Refining a minibinder against Treponema FliJ

The target is FliJ from Treponema, a protein of the bacterial flagellar export machinery. The sequence used here may cover just one domain of it.

Target sequence: MKKFQFELEEILNIRKFEQQQAEIELGKALASENEIQSKLNALAMQQASVQKQMSGSTDFYDITNANQFYAFVRNQSECLLNELAKAKLISDEKRSILKEAMQKVDSLEKLKEQQLEEYKVALIHEEDNELDDIVTSRFNPNQQ

Starting binder, a helical miniprotein of 63 residues: SARIARAAYRSVARLARDGDLPLAIAVGELVIEVMRARGSQDPDVLRNLPELEALVRRVRARQ

A model of the two together, with the target as the first chain:
Amino acid sequence: MKKFQFELEEILNIRKFEQQQAEIELGKALASENEIQSKLNALAMQQASVQKQMSGSTDFYDITNANQFYAFVRNQSECLLNELAKAKLISDEKRSILKEAMQKVDSLEKLKEQQLEEYKVALIHEEDNELDDIVTSRFNPNQQ
Amino acid sequence: SARIARAAYRSVARLARDGDLPLAIAVGELVIEVMRARGSQDPDVLRNLPELEALVRRVRARQ
Repeated sequence: MKKFQFELEEILNIRKFEQQQAEIELGKALASENEIQSKLNALAMQQASVQKQMSGSTDFYDITNANQFYAFVRNQSECLLNELAKAKLISDEKRSILKEAMQKVDSLEKLKEQQLEEYKVALIHEEDNELDDIVTSRFNPNQQ
Repeated sequence: SARIARAAYRSVARLARDGDLPLAIAVGELVIEVMRARGSQDPDVLRNLPELEALVRRVRARQ
């Protein structure tokens, strides 16, 4: 009996490569998403710092400058939130592509495992038949 | 190639015979996709790909 060979191994390797590429693309999309989130976090921290500095101030120029900064933060936050929503749509798409690639690999791996199990069973039967032939030859010499 | 197409055909037919229709369809479609992308101009692929496609269609009809 030949050694086990999975005849669709080349196809399985193609699908594994596609899965690896989908993993890389998801990683890029998640990095972009995290960069935008970090900018939002930094902007929120800057606003909190300005609010703390302006606590109790009645100086006209301080109040006017703080209000201009709050308007800037509001506008930038809206822009970044829109970009974050777009980045999340992209990462969701890449995640779906990765899931599909993983399912393709899983299907071929299931087939390979089934063929390997069938091979092992066939190998055992071949060994049992060889043993039975040896035993029969030893105990039934007149039939040879 | 023709070897891969025949191997896929045998695997799909066996899976379908054993009653694992979802896996049979999945395996068949994965190989069909690769064959269409690589070599629809290869005479051996052209000869063997329609048979694999027909088998997968028959298996789908059994679901």

The site on the target is mostly helical. Leu8, Ile11, Leu108 and Leu111 form a hydrophobic patch, bordered by acidic Glu7, Glu10 and Glu118, basic Arg15, Lys104 and Lys110, and polar Ser107, Gln114 and Gln115. The binder lays its first two helices against this surface.

All structures and rankings here are predictions, and none has been checked by experiment. Each round makes one or two swaps in the binder and compares the result with the current lead, initially the starting design. Swaps are carried forward only if the variant ranks better.

Round 1 puts isoleucine in place of Arg10, which forms a salt bridge with target Glu7, and phenylalanine in place of Leu30, which rests against target Lys104 and Leu108 and hydrogen-bonds through its backbone to target Arg15. The variant ranks far worse. It has no reliable predicted placement on the target; the lost charge pair or the bulky ring could be responsible.

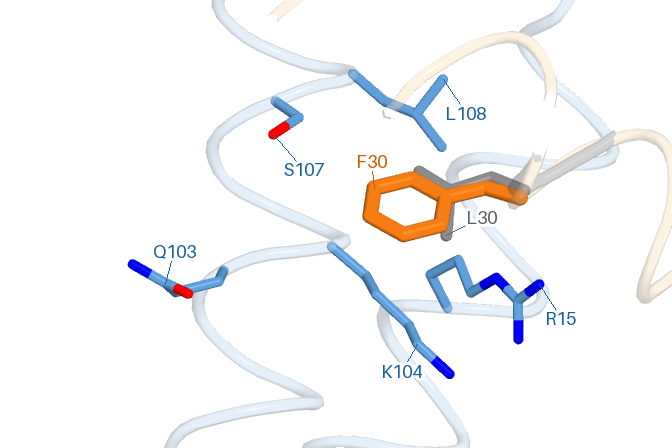
Phenylalanine in place of Leu30 near target Arg15, Lys104 and Leu108, with the old side chain gray, the new one orange and target residues blue. Dashes in these pictures mark polar contacts in a single prediction; the text counts only contacts that most of the models share.

Round 2 tries asparagine in place of both Ala7 and Arg14 on the first helix. The alanine touches target Glu7, and the arginine pairs with target Glu118. This design ranks far worse, and its position is too uncertain to show which swap does the harm.

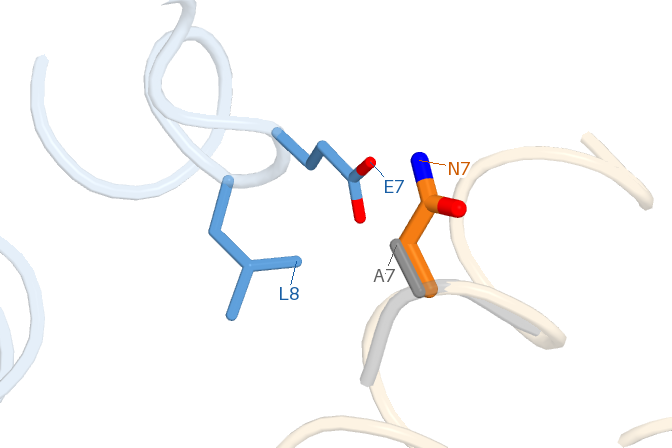
Asparagine in place of Ala7, beside target Glu7 and Leu8.

Round 3 moves to the second helix, with histidine in place of Val27, which contacts target Leu111, and arginine in place of Glu33, which bridges to target Arg15 and Lys104. The result ranks far worse, with no dependable pose. Plausibly the arginine is repelled by its positive neighbors, or the polar ring suits the hydrophobic patch poorly.

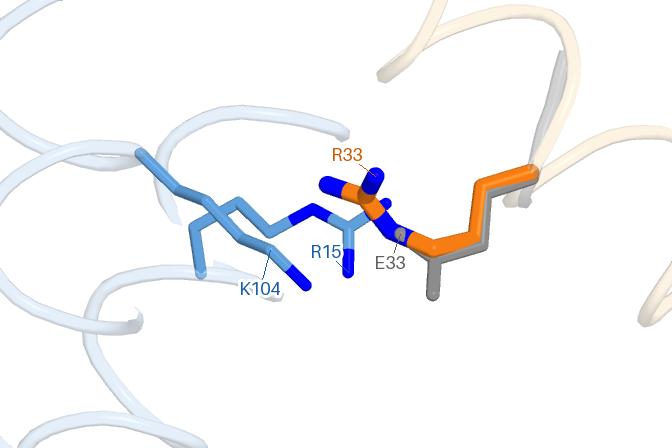
Arginine in place of Glu33, overlaid on the current lead's pose near target Arg15 and Lys104.

Round 4 introduces phenylalanine in place of both Ala8, which grazes target Leu8, and Leu15, which leans on target Leu111. It ranks far worse. No convincing complex emerges, perhaps because the first helix cannot fit this much added bulk against the target.

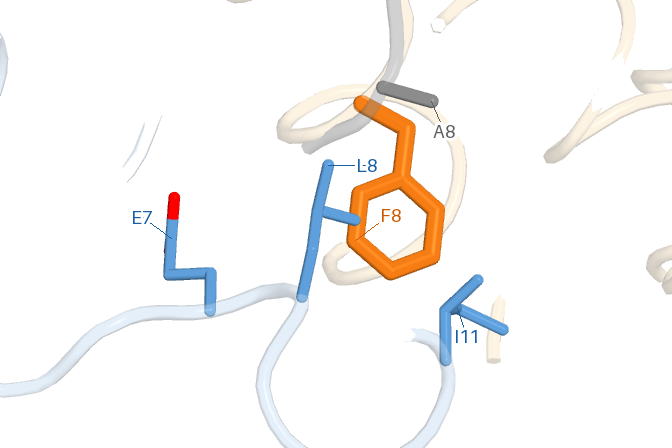
Phenylalanine in place of Ala8, overlaid on the current lead's pose near target Glu7, Leu8 and Ile11.

Round 5 tests valine in place of Leu15, shortening the side chain that meets target Leu111. The ranking is about the same. Valine only brushes target Leu111 and Gln114, while binder Asp20 gains a salt bridge to target Lys110 that may offset the looser packing.

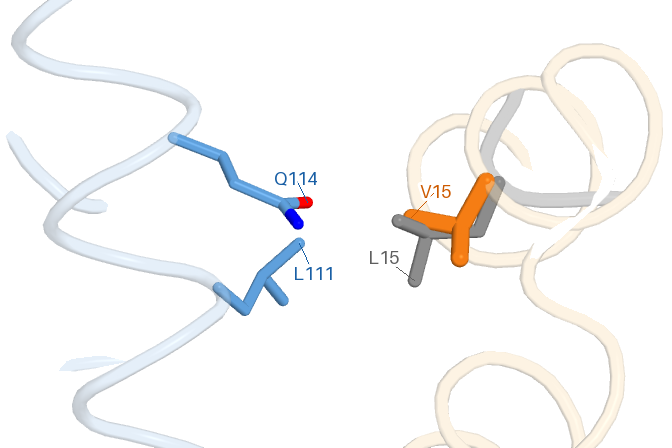
Valine in place of Leu15, with target Leu111 and Gln114.

Round 6 changes the same contact with target Leu111, using isoleucine in place of Leu15. This variant ranks far worse. Isoleucine still meets that leucine, and binder Leu30 adds packing against target Arg15, so the contacts do not explain the drop.

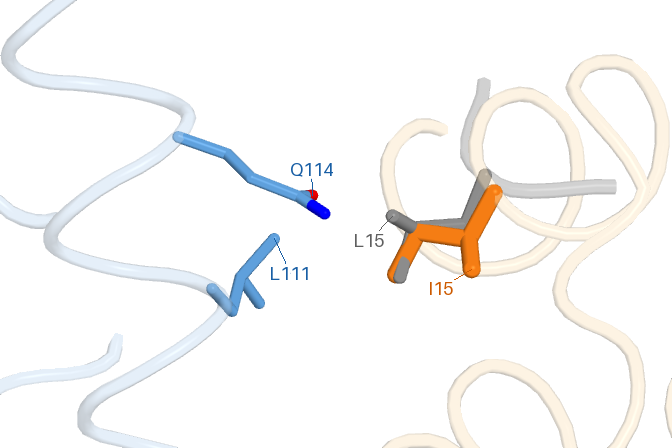
Isoleucine in place of Leu15, with target Leu111 and Gln114.

Round 7 puts lysine in place of Arg38, the second-helix partner of target Glu10 in a salt bridge. The design ranks about level with the current lead. Lysine makes no lasting contact with the target, which suggests that this bridge is dispensable.

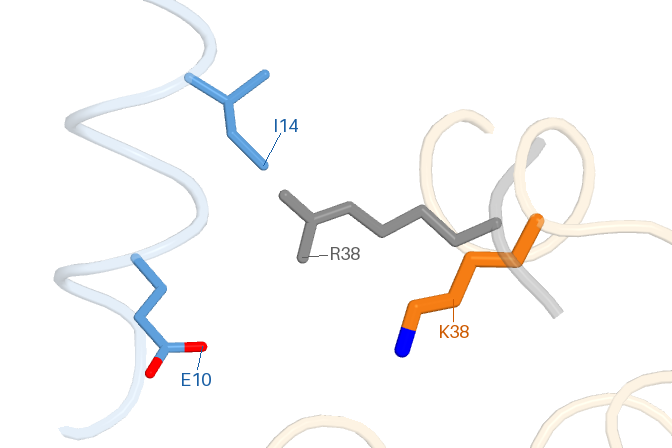
Lysine in place of Arg38, near target Glu10 and Ile14.

Round 8 combines serine in place of Arg10, the partner of target Glu7, with proline in place of Leu30, which lies against target Lys104 and Leu108. The pair ranks far worse. Serine holds no stable contact, and proline engages only target Arg15. Binder Leu15 and Val31 also lose their packing against target Leu111 and Leu8, respectively. Proline may distort the helix, although the missing salt bridge could matter too.

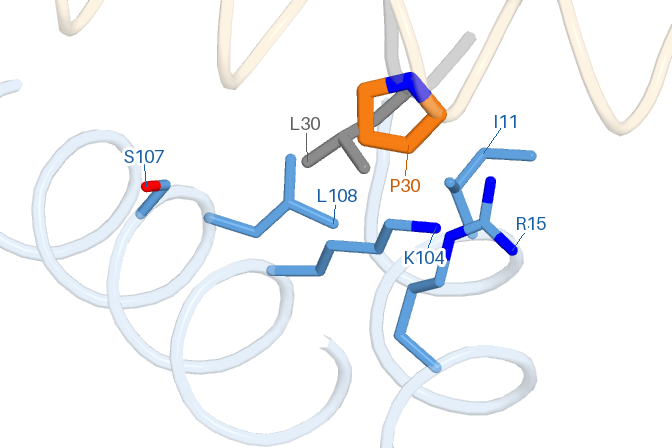
Proline in place of Leu30, among target Ile11, Arg15, Lys104 and Leu108.

Round 9 uses leucine in place of Ala8, which lightly touches target Leu8, and asparagine in place of Ser11, which contacts target Leu111 and hydrogen-bonds to target Gln115. The variant ranks worse. The binder adopts a different pose, its new leucine skimming target Leu81 and its asparagine bonding to target Gln37 and resting on target Lys88. One reading is that the original arrangement no longer fits comfortably.

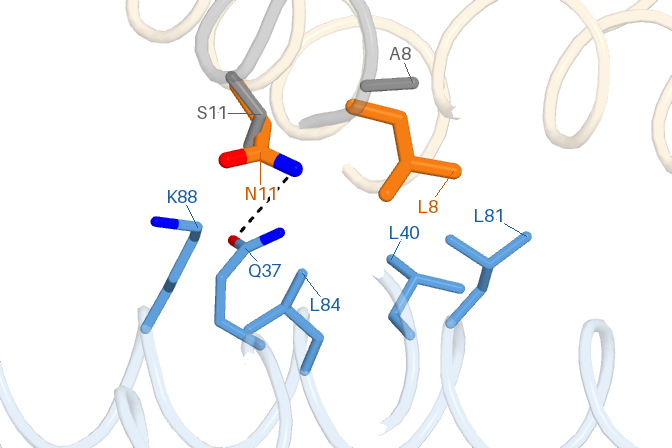
Asparagine in place of Ser11 and leucine in place of Ala8, with the old binder overlaid on the new pose near target Gln37, Leu81 and Lys88.

Round 10 isolates asparagine in place of Ser11, the neighbor of target Leu111 and Gln115. Its rank is essentially unchanged. Asparagine preserves those contacts and adds a hydrogen bond to target Glu7. The previous setback therefore probably stems from leucine at binder position 8, alone or in combination.

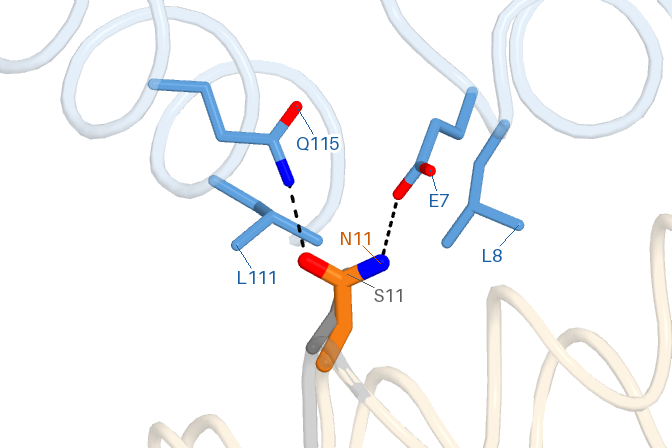
Asparagine in place of Ser11, with target Glu7, Leu111 and Gln115.

Round 11 pairs asparagine in place of Ala8, just within reach of target Leu8, with tyrosine in place of Leu30, beside target Lys104 and Leu108. It ranks far worse, and the binder cannot be placed with confidence. Both side chains grow, so crowding at either position is possible.

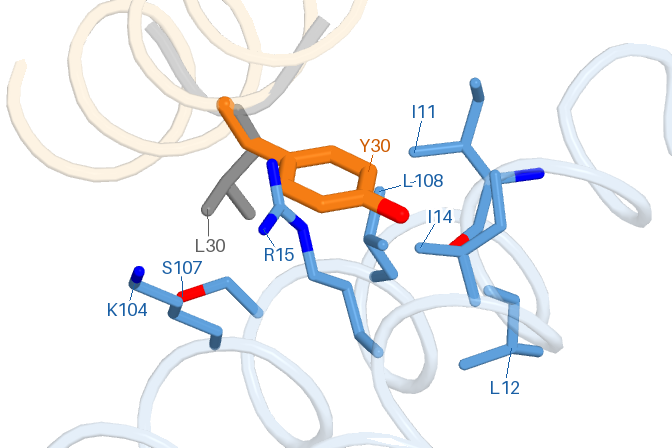
Tyrosine in place of Leu30, overlaid on the current lead's pose near target Ile11, Arg15, Lys104 and Leu108.

Round 12 alters the second helix with leucine in place of Ala26, which grazes target Ser107, and alanine in place of Val34, which sits against target Ile11. The design ranks far worse. Leucine now presses on target Ser107, while alanine scarcely reaches target Ile11 and Arg15. Giving up hydrophobic packing for contact with a polar residue may be a poor exchange.

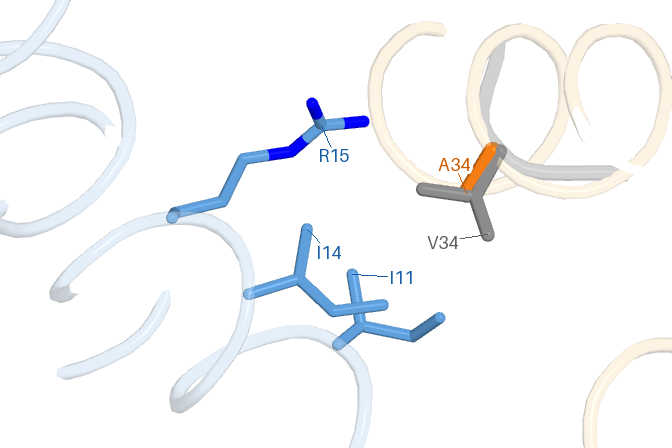
Alanine in place of Val34, near target Ile11, Ile14 and Arg15.

Round 13 has valine in place of Leu30 and lysine in place of Glu33, where both original residues engage target Arg15 and Lys104. This combination ranks far worse and yields no trustworthy pose. As in round 3, charge repulsion is a likely contributor, but the valine's share is unknown.

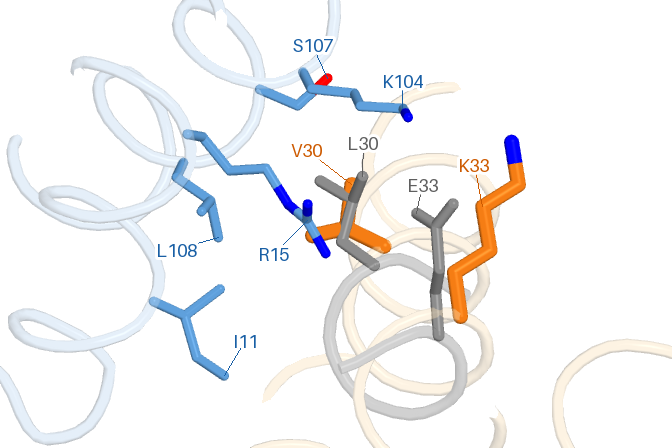
Valine in place of Leu30 and lysine in place of Glu33, with target Arg15, Lys104 and Leu108.

Round 14 puts glutamine in place of Leu15, which touches target Leu111, and tryptophan in place of Asp18, whose negative charge lies near that of target Glu118. The variant ranks far worse. Glutamine retains the packing and hydrogen-bonds to target Gln114, while tryptophan makes only glancing contact with target Glu118. These contacts offer no clear reason for the loss.

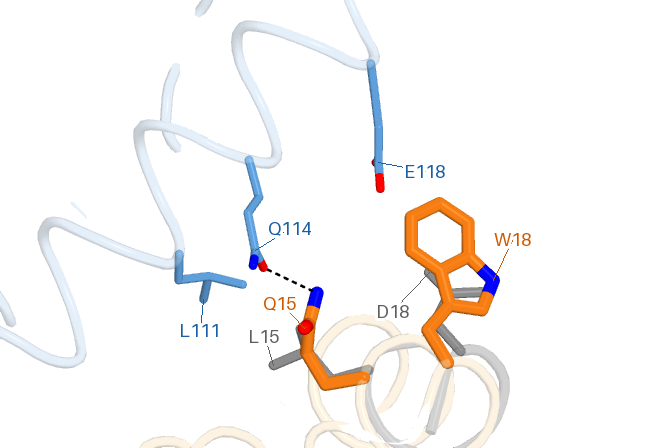
Glutamine in place of Leu15 and tryptophan in place of Asp18, with target Leu111, Gln114 and Glu118.

Round 15 tries glutamine in place of Arg14, which forms a salt bridge with target Glu118, and serine in place of Asn48, a third-helix residue with no regular target contact. The design ranks better and becomes the current lead, carrying both swaps forward. Neither new residue contacts the target consistently in this prediction, so the gain is unexplained and cannot be assigned to either. It does suggest that the salt bridge is not essential.

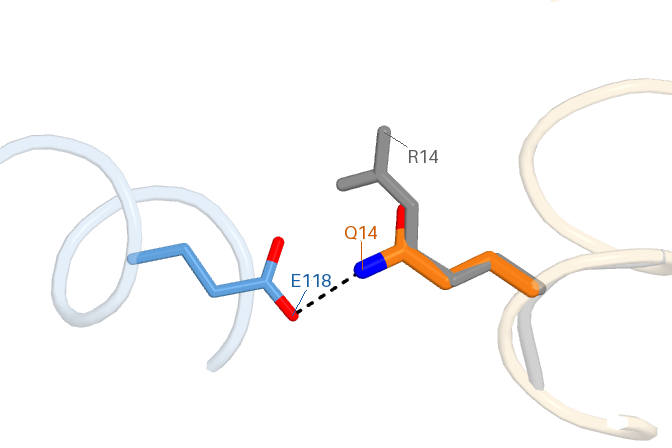
Glutamine in place of Arg14, near target Glu118.

Round 16 combines phenylalanine in place of Leu15, next to target Leu111, with asparagine in place of Leu30, next to target Lys104 and Leu108. It ranks about the same as the current lead, and neither swap is kept. Phenylalanine lies against target Leu111 and Gln114. Asparagine retains the old contacts and adds hydrogen bonds to target Arg15, Ser107 and the backbone of Lys104. The swaps may each be neutral, or their effects may cancel.

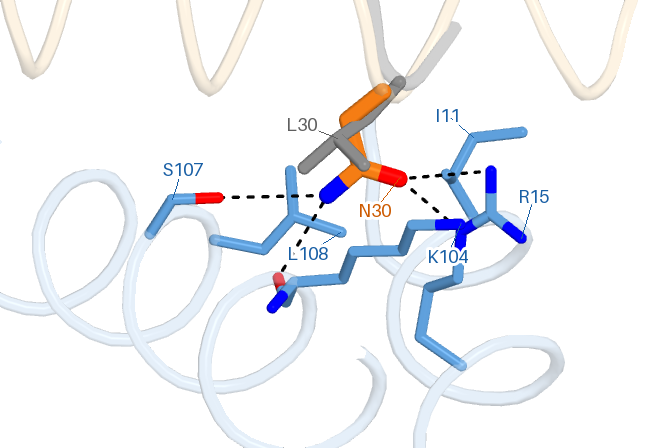
Asparagine in place of Leu30, among target Arg15, Lys104, Ser107 and Leu108.

Round 17 introduces asparagine in place of Arg10, which pairs with target Glu7, and glutamine in place of Glu33, which pairs with target Arg15 and Lys104. The result ranks far worse. Asparagine finds no steady partner, and glutamine makes only a hydrogen bond to target Arg15. Removing salt bridges from both helices at once may cost too much.

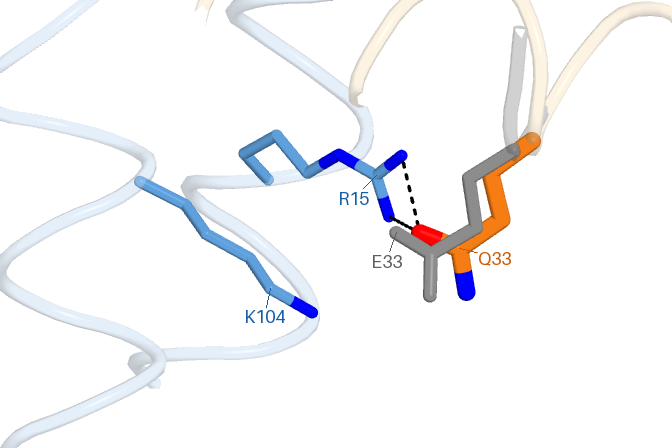
Glutamine in place of Glu33, with target Arg15 and Lys104.

Round 18 tests glutamine in place of Leu30, which packs against target Lys104 and Leu108 and bonds through its backbone to target Arg15. This variant ranks better and takes over as the current lead. Glutamine keeps those contacts, lies along target Arg15, and adds hydrogen bonds to that arginine and to the backbone of target Lys104, although binder Val31 loses contact with target Ile11. Glutamine probably suits this border of the patch because its carbon stem can pack while its amide reaches polar partners.

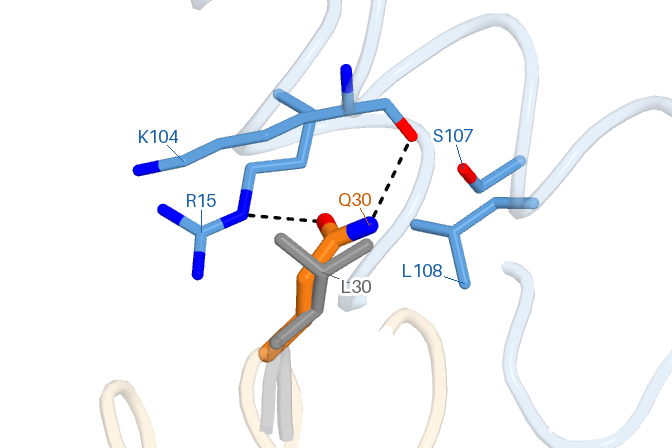
Glutamine in place of Leu30, among target Arg15, Lys104, Ser107 and Leu108.

Round 19 revisits glutamine in place of Glu33, the salt-bridge partner of target Arg15 and Lys104, now as a single swap. The ranking hardly moves, and the glutamate stays. Glutamine again hydrogen-bonds to target Arg15, which seems sufficient here. This casts suspicion on the loss of binder Arg10 in round 17, though the current lead has changed since then.

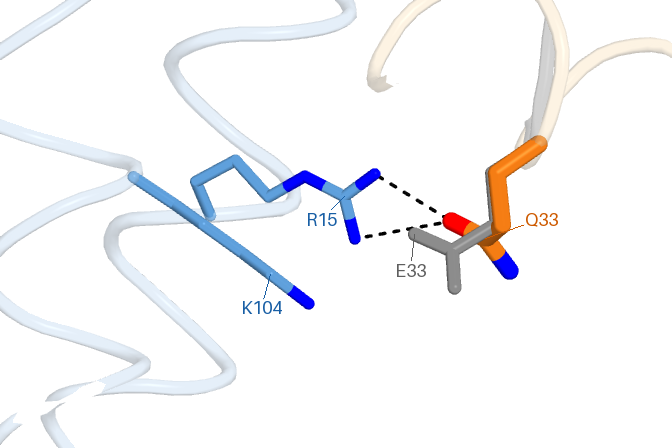
Glutamine in place of Glu33, beside target Arg15 and Lys104.

The best design overall is the one from round 18, with glutamine in place of Arg14, glutamine in place of Leu30 and serine in place of Asn48. It ranks far better than the start, and its interface is predicted with confidence. In this final model, binder Gln14 hydrogen-bonds to target Glu118, a contact that is not steady in round 15.

Final sequence: SARIARAAYRSVAQLARDGDLPLAIAVGEQVIEVMRARGSQDPDVLRSLPELEALVRRVRARQ

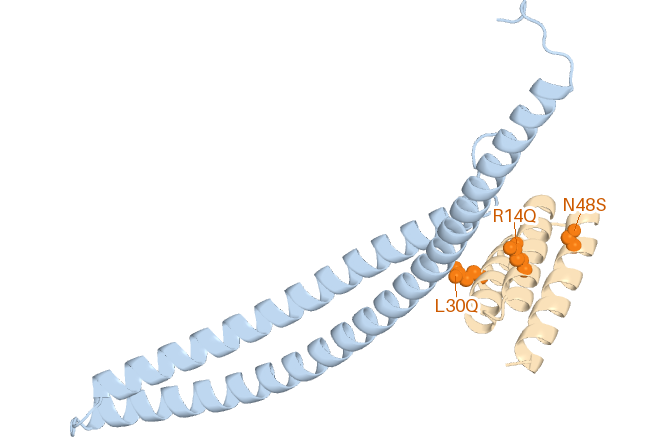
The whole final complex, with the target pale blue, the binder pale orange and side chains that differ from the start as orange spheres.

Against this target, the predictions favor a binder that covers the hydrophobic patch with modest aliphatic side chains. Binder Ile4 and Val34 meet target Ile11, binder Val31 meets target Leu8, and binder Leu15 and Val27 meet target Leu111. Similar side chains are not always interchangeable: position 15 tolerates valine but not isoleucine.

Around the patch, the predictions favor polar partners. The clearest single gain is glutamine at binder position 30, which both packs and hydrogen-bonds between target Arg15 and Lys104. Position 11 accepts serine or asparagine facing target Gln115, and position 33 accepts glutamate or, alongside binder Gln30, glutamine. Binder Arg10 appears worth keeping opposite target Glu7, although it is never swapped alone. The salt bridges from positions 14 and 38 seem optional, and binder Gln14 and Ser48 are favored as a pair.

The predictions disfavor designs with a positive charge at binder position 33, a residue larger than alanine at 8, or an aromatic ring or proline at 30. Each of these warnings comes from paired swaps, so they are less certain than the lessons from single ones.